A phenylalanine beside a tyrosine on a β-strand is the landmark of this site on the outer membrane protein assembly factor BamE from Shewanella. The binder is a nanobody.

Target sequence: MEGREQAARIGFWGKLQSIALTAVAVMLWFGQWNDTKEAVNSAYESFVAHWTNDIEYKQISHLHVGQTKAYVTSLFGTPHVSKRSSVDTDVYYFYYGHPKYQLTLAIKDERLSGYAIVGLQPDFQAAIPYLNRTLLSDNLASYFLGVDSYFSDANNLEYYAEAHDLGKSVMFYSLILGAVNYGSLGSQDVAVIAQLNAQLDRGVDDIGGALAASRKLEPNYFAVTELAPQVMIEALLTHFEYKTLLKSQ

Starting nanobody: QVQLVESGGGLVQAGGSLRLSCAVSGRTSLIYIVGWFRQAPGKEREFVAGIRWKDGKTYVADSAKGRFTISRDNAKNSVYLQMDSLKPEDTALYYCAAAVNGVIGDRSRPSNYLYWGQGTQVTVSS

Residues are numbered sequentially along each chain, not by an antibody scheme. Every structure and every effect on binding described here is computed rather than measured.

At the start, the nanobody's CDR3 lies against that aromatic pair, target Y150 and F151, while CDR2 meets target D201 to G203 and CDR1 touches target S86. Each mutant is made from, and compared with, the best design so far, called the template.

## Mutant 1

Q: What does L114→F, near the end of CDR3, do to the starting nanobody?

A: Predicted affinity is higher, and this mutant becomes the template. Leucine only grazes target V87, A228 and Q230, whereas phenylalanine rests against all three and reaches V231. The broader ring probably fills this largely nonpolar patch better. Binder Y115 also settles onto target V87, while binder K57 loses its hydrogen bond to the backbone of target R202.

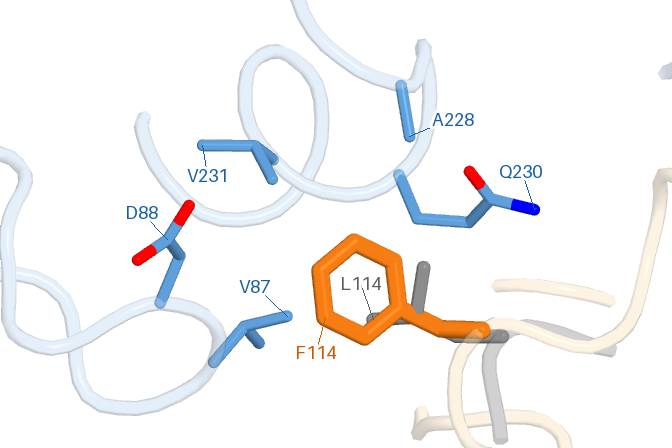
L114→F is shown with the old side chain gray, the new one orange, and target V87, D88, A228, Q230 and V231 blue. Here and below, any dashes link polar atoms that lie close in one sampled model; the text follows the consensus of the predictions, so the two can differ.

## Mutant 2

Q: How does the template respond to V103→P/F114→M/Y115→R, all in CDR3?

A: The calculation strongly disfavors the set, and the template stays. In the template, V103 contacts target F151 and Q230, F114 covers its patch, and Y115 holds target V87 by packing and a hydrogen bond. The mutant cannot be placed reliably. Losing two aromatic rings or constraining the loop with proline could each be responsible.

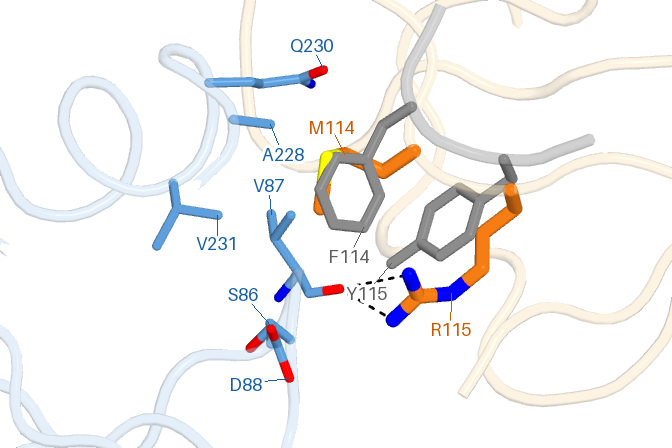
F114→M/Y115→R is shown near target S86, V87, A228, Q230 and V231.

## Mutant 3

Q: K57→I/S111→I puts an isoleucine in both CDR2 and CDR3. What follows?

A: The pair is expected to enhance affinity and is carried forward. Binder position 57 still only brushes target R202 and G203, and position 111 keeps its backbone hydrogen bond to target Q230. Elsewhere, binder R107 gains a salt bridge to target D205, and binder N112 a hydrogen bond to the backbone of target D148. The benefit may therefore be indirect, and neither mutation can be singled out.

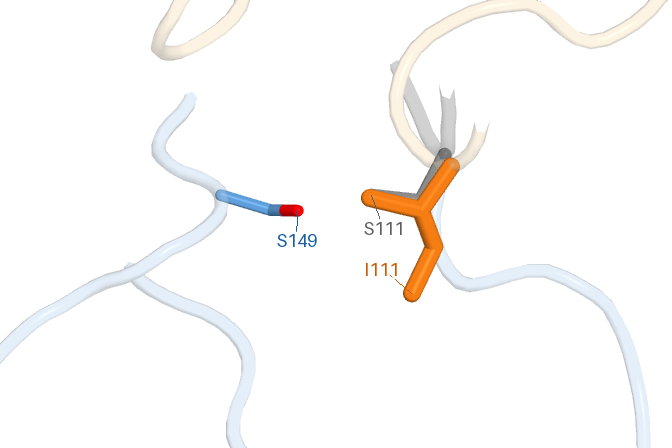
S111→I is shown beside target S149.

## Mutant 4

Q: What is the effect of L30→A/G105→W, in CDR1 and CDR3?

A: Predicted affinity is far lower, so neither mutation is kept. The template's L30 leans on target S86 and V87, and its G105 forms a backbone-to-backbone hydrogen bond with target Y150. No dependable complex emerges for the mutant. Tryptophan may be hard to accommodate where two backbones run so close, although shortening the leucine could also contribute.

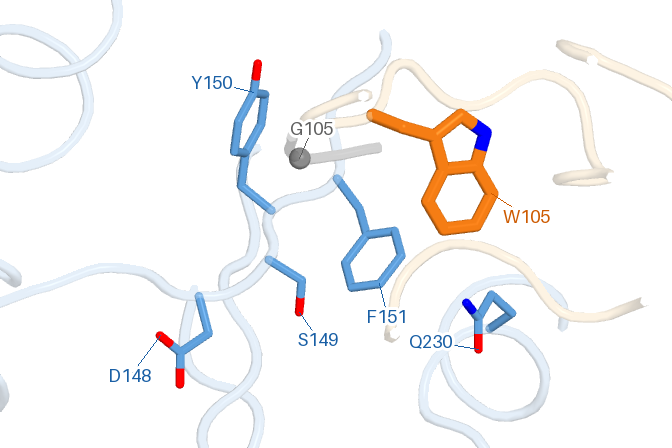
G105→W is shown with target D148 to F151 and Q230.

## Mutant 5

Q: How does CDR3 fare with G105→P/R107→L/F114→L?

A: The combination is predicted to be very harmful and is dropped. Proline presses against target Y150 but, lacking an amide hydrogen, does not reproduce glycine's backbone bond. Binder L107 gives up the salt bridge to target D205, and of the ring's target partners, binder L114 keeps only V87. Binder Q1, R27 and L30 also lose packing along the target loop from S86 to T89. This mutant alone cannot apportion the cost.

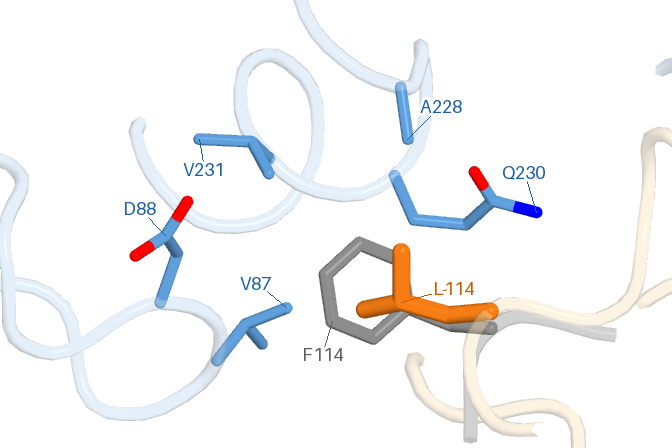
F114→L is shown among target V87, D88, A228, Q230 and V231.

## Mutant 6

Q: What comes of I104→T/R109→K/Y115→N, spread along CDR3?

A: It is expected to reduce affinity sharply, and the template stands. The template sets I104 against target F151, pairs R109 with target D148 in a salt bridge, and rests Y115 on target V87. The mutant's position on the target is uncertain. One plausible cause is the exchange of two large packing side chains for smaller polar ones.

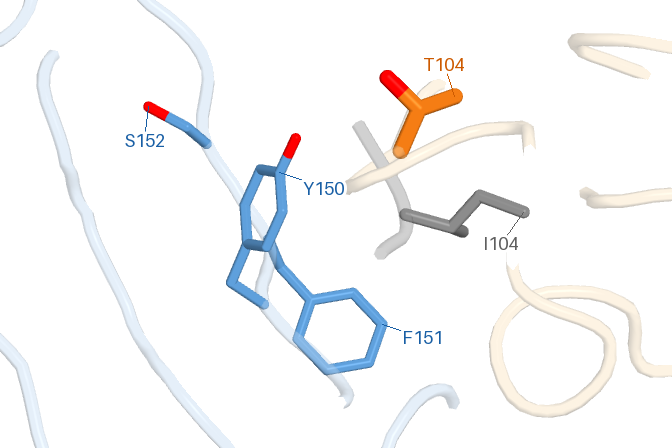
I104→T is shown next to target Y150, F151 and S152.

## Mutant 7

Q: R52→T/N101→Y/G105→M alters CDR2 and CDR3 together. What is the result?

A: The mutant is heavily disfavored by the calculation and set aside. In the template, R52 hydrogen bonds to the backbone of target L200 and D201, N101 has no lasting contact, and G105 pairs with target Y150. The new contacts cannot be read with confidence. Threonine is probably too short to replace arginine, and a side chain at binder position 105 may disturb the backbone pairing.

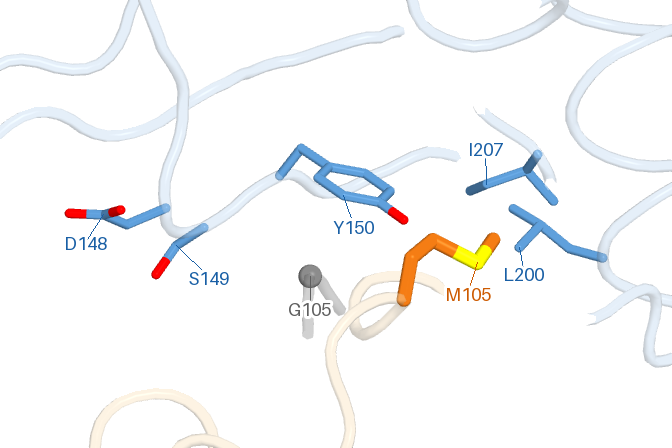
G105→M is overlaid on the template's pose, near target D148, S149, Y150, L200 and I207.

## Mutant 8

Q: What happens with D55→N/R107→L/R109→K, at three charged positions in CDR2 and CDR3?

A: The set is predicted to be helpful and enters the template. The contacts do not explain why. Binder L107 and K109 give up the salt bridges to target D205 and D148, and binder N55 skims target D201 as the aspartate did. Binder K54 also loses a salt bridge, and R52 a hydrogen bond, to target D201. These salt bridges appear dispensable, perhaps because water competes well for surface charges.

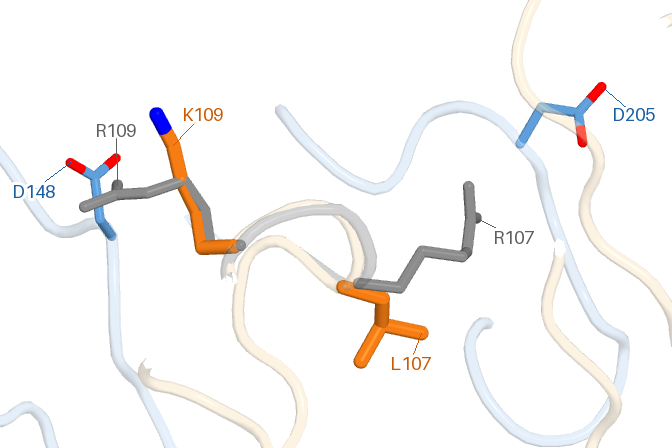
R107→L/R109→K is shown with target D148 and D205.

## Mutant 9

Q: How does N112→S/F114→I/Y115→F, at the end of CDR3, compare with the template?

A: Its predicted affinity is much lower, and it is discarded. Serine loses the hydrogen bonds that binder N112 makes to target S149 and the backbone of D148. Isoleucine touches target V87 and Q230 but misses A228 and V231. Binder F115, without tyrosine's hydroxyl, loses the hydrogen bond to target V87 and hardly meets it. The whole nanobody shifts, gaining contacts at target D201 and G203 and losing others at S86, which suggests that this stretch helps set its orientation.

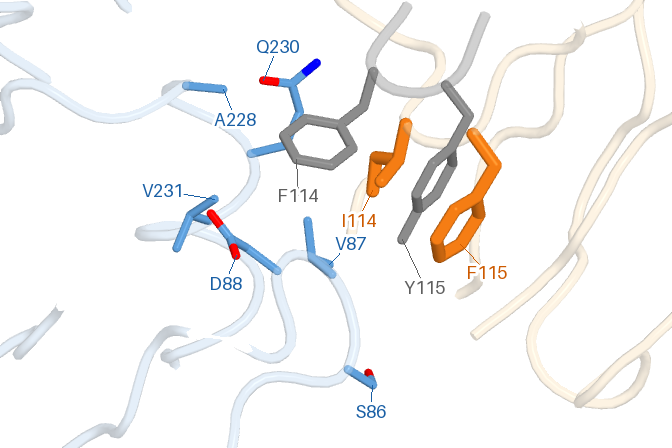
F114→I/Y115→F is shown near target S86, V87, A228, Q230 and V231.

## Mutant 10

Q: What does R27→H/Y59→M, in CDR1 and CDR2, bring?

A: The calculation favors it, making it the template. Binder R27 hydrogen bonds to and lies against target S86, which histidine scarcely reaches. Neither tyrosine nor methionine at binder position 59 holds a steady contact. Nothing in these contacts accounts for the gain.

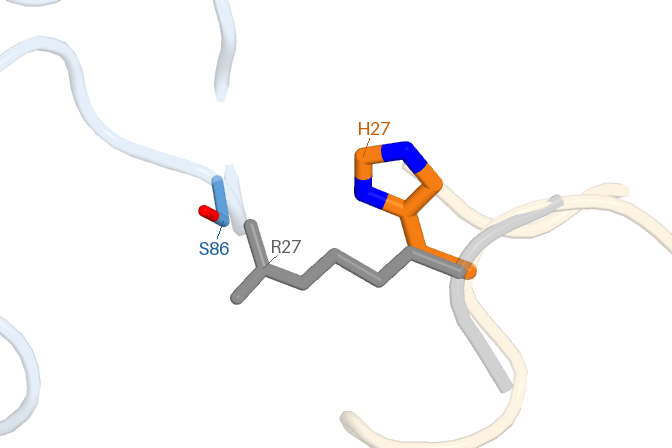
R27→H is shown beside target S86.

## Mutant 11

Q: What does F114→L do on its own?

A: It is expected to reduce affinity, so phenylalanine stays. The ring spans target V87, A228 and V231, while leucine rests only on target Q230. Binder V100 also comes off target V87, and binder D106 and I111 lose backbone hydrogen bonds to target D148 and Q230. Together with mutant 1, this suggests that being hydrophobic is not enough here: the ring seems both to cover the patch and to steady the loop.

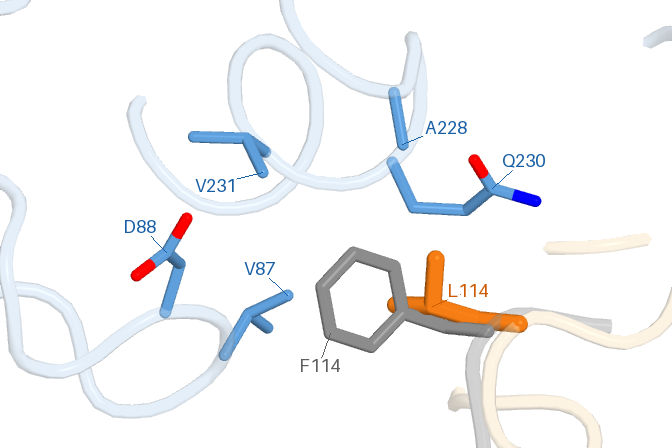
F114→L is shown with target V87, D88, A228, Q230 and V231.

## Mutant 12

Q: What is the outcome of Y113→N/F114→D, at adjacent CDR3 positions?

A: The pair is predicted to be severely harmful and is not adopted. The template's Y113 only just reaches target Q230, but its F114 covers target V87, A228 and V231. The mutant finds no convincing placement. A carboxylate would probably pay heavily for shedding water against those nonpolar side chains, though the tyrosine's loss may matter too.

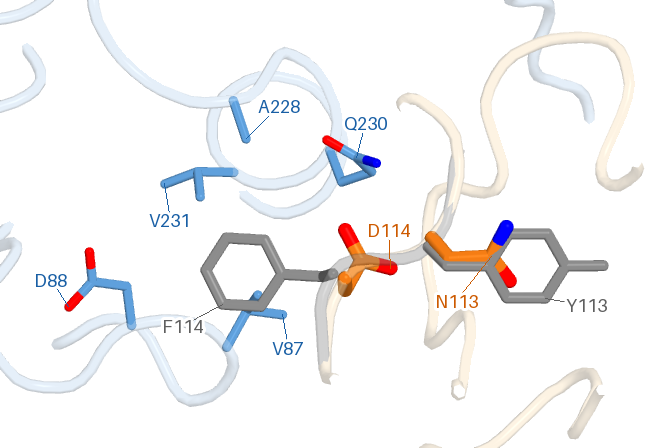
Y113→N/F114→D is overlaid on the template's pose, near target V87, D88, A228, Q230 and V231.

## Mutant 13

Q: N112→Y/F114→V adds one ring to CDR3 and removes another. How does it fare?

A: Predicted affinity is far lower, leaving the template unchanged. Binder N112 ordinarily hydrogen bonds to target D148 and S149, and binder F114 bridges target V87, A228 and V231. With no trustworthy structure for the mutant, one can only infer that tyrosine is too bulky for the first role or valine too short for the second.

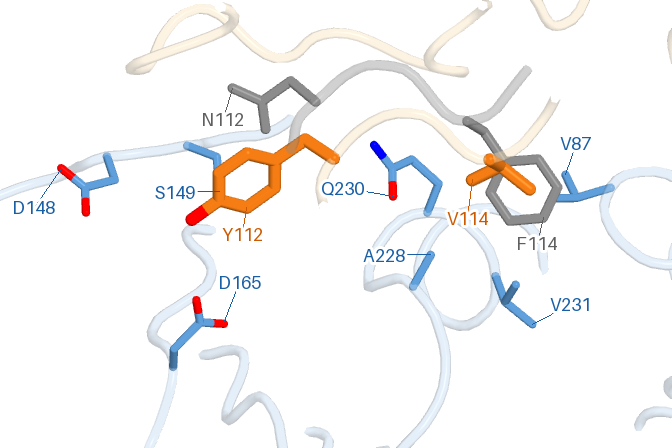
N112→Y/F114→V is shown among target V87, D148, S149, D165, A228 and V231.

## Mutant 14

Q: What results from I33→T/D106→N, in CDR1 and CDR3?

A: The mutant is expected to enhance affinity and takes over as the template. Binder position 33 has no stable target contact before or after. Binder D106 makes a backbone-to-backbone hydrogen bond with target D148, which brings two negative charges close. Asparagine keeps that bond without the charge. Relief of repulsion is the likely explanation, though the two mutations are not tested separately.

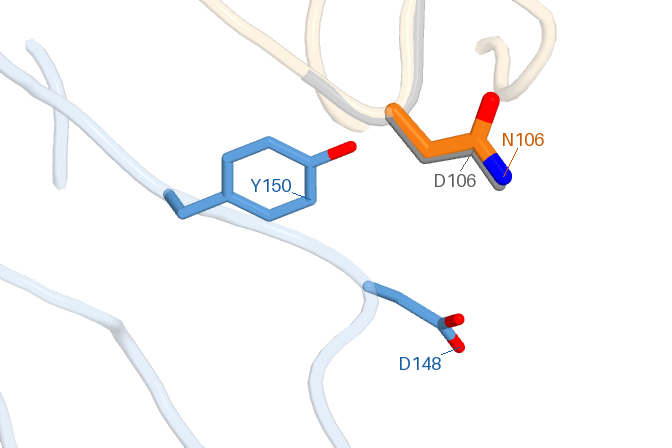
D106→N is shown with target D148 and Y150.

## Mutant 15

Q: Y32→N/Y115→I replaces a tyrosine in both CDR1 and CDR3. With what effect?

A: The calculation strongly disfavors it, and both tyrosines remain. Binder Y32 has only a glancing contact with target L200, whereas binder Y115 lies on target V87 and hydrogen bonds to its backbone. Neither replacement holds the target steadily. Binder Q1, R52 and I104 also lose contacts with target S86, L200 and L196, and new ones at target D201 and Q230 do not compensate. The contacts point to Y115 as the larger loss, without proving it.

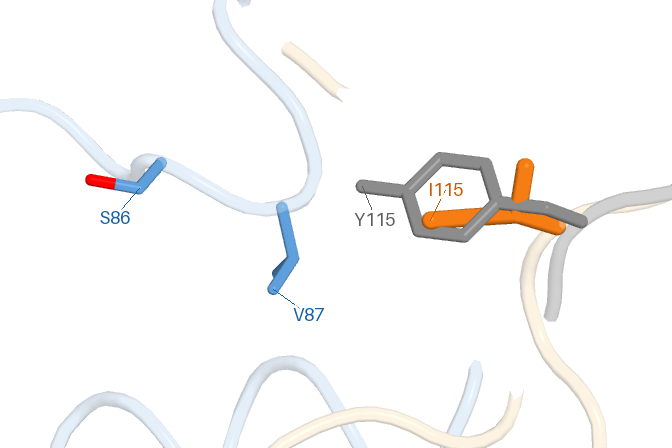
Y115→I is shown beside target S86 and V87.

## Mutant 16

Q: What does G105→L, in the middle of CDR3, do by itself?

A: It is predicted to be very harmful, and glycine is retained. Leucine lies against target Y150, but the backbone hydrogen bond to that residue disappears, as does the one between binder G102 and target S152. Binder V103 moves from target F151 and Q230 to L200. Glycine probably permits a close backbone pairing that a large side chain disrupts, which also fits the mutants carrying tryptophan, proline and methionine here.

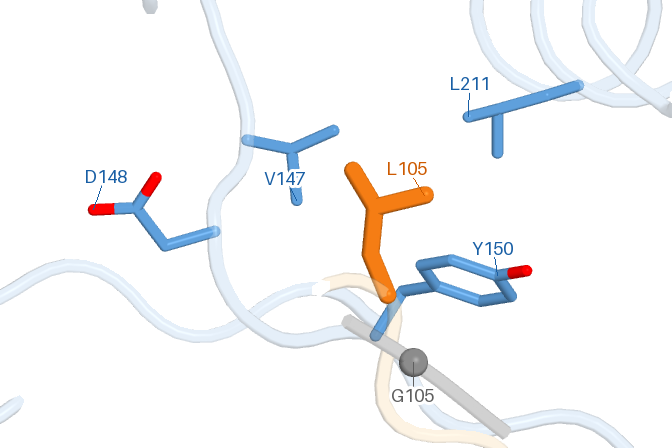
G105→L is shown near target V147, D148, Y150 and L211.

## Mutant 17

Q: How does V100→A/F114→A/Y115→R, at both ends of CDR3, turn out?

A: It is expected to reduce affinity greatly, so the template is kept. Binder V100, F114 and Y115 all converge on target V87, with V100 also touching target Q230 and F114 covering target D88, A228 and V231. The mutant has no well-defined bound arrangement, probably because two alanines and an arginine cannot rebuild this hydrophobic cluster.

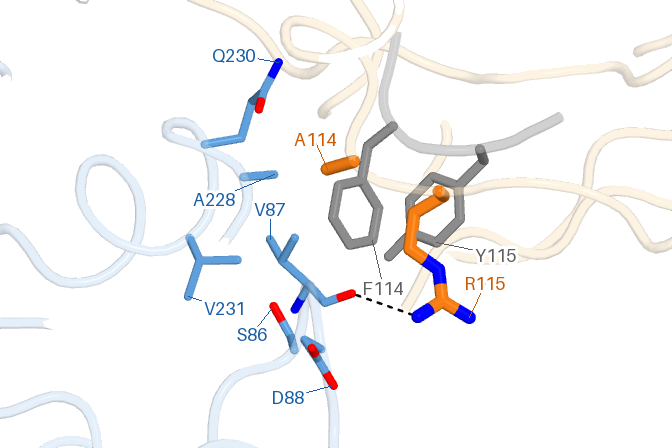
F114→A/Y115→R is shown with target S86, V87, D88, A228, Q230 and V231.

## What this target wants

The best design is mutant 14, whose predicted affinity is far higher than the starting nanobody's. It carries R27→H/I33→T/D55→N/K57→I/Y59→M/D106→N/R107→L/R109→K/S111→I/L114→F.

Final sequence: QVQLVESGGGLVQAGGSLRLSCAVSGHTSLIYTVGWFRQAPGKEREFVAGIRWKNGITMVADSAKGRFTISRDNAKNSVYLQMDSLKPEDTALYYCAAAVNGVIGNLSKPINYFYWGQGTQVTVSS

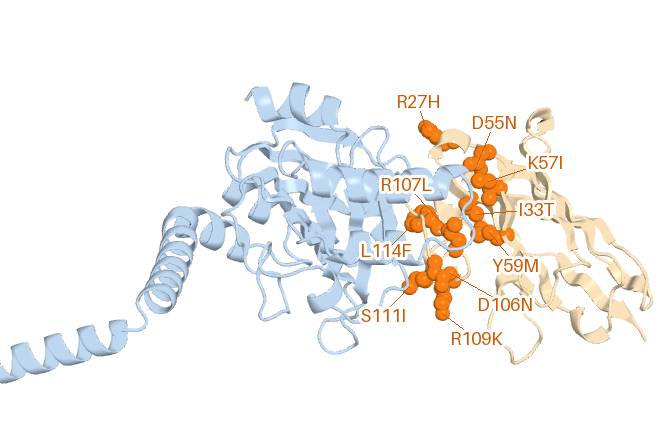
The final complex is shown with the target pale blue, the nanobody pale orange, and side chains that differ from the start as orange spheres.

The predictions favor a CDR3 whose backbone pairs with target D148 to S152 through binder G102, I104, G105 and N106. They call for glycine at 105 and, less certainly, a neutral residue at 106. Hydrophobic binder V103 and I104 cover target F151, and binder N112 adds hydrogen bonds to target D148 and S149.

They also favor a cluster around target V87, made of binder V100, a phenylalanine at 114 that reaches target A228 and V231, and a tyrosine at 115 that both packs and hydrogen bonds. Single mutations support G105 and F114, while the other preferences rest on combined mutations and modelled contacts.

The calculation disfavors bulk or proline at 105, smaller or charged residues at 114, and every mutant that replaces Y115. Salt bridges to target D148 and D205 appear optional, and predicted affinity seems to depend more on backbone pairing and aromatic fit.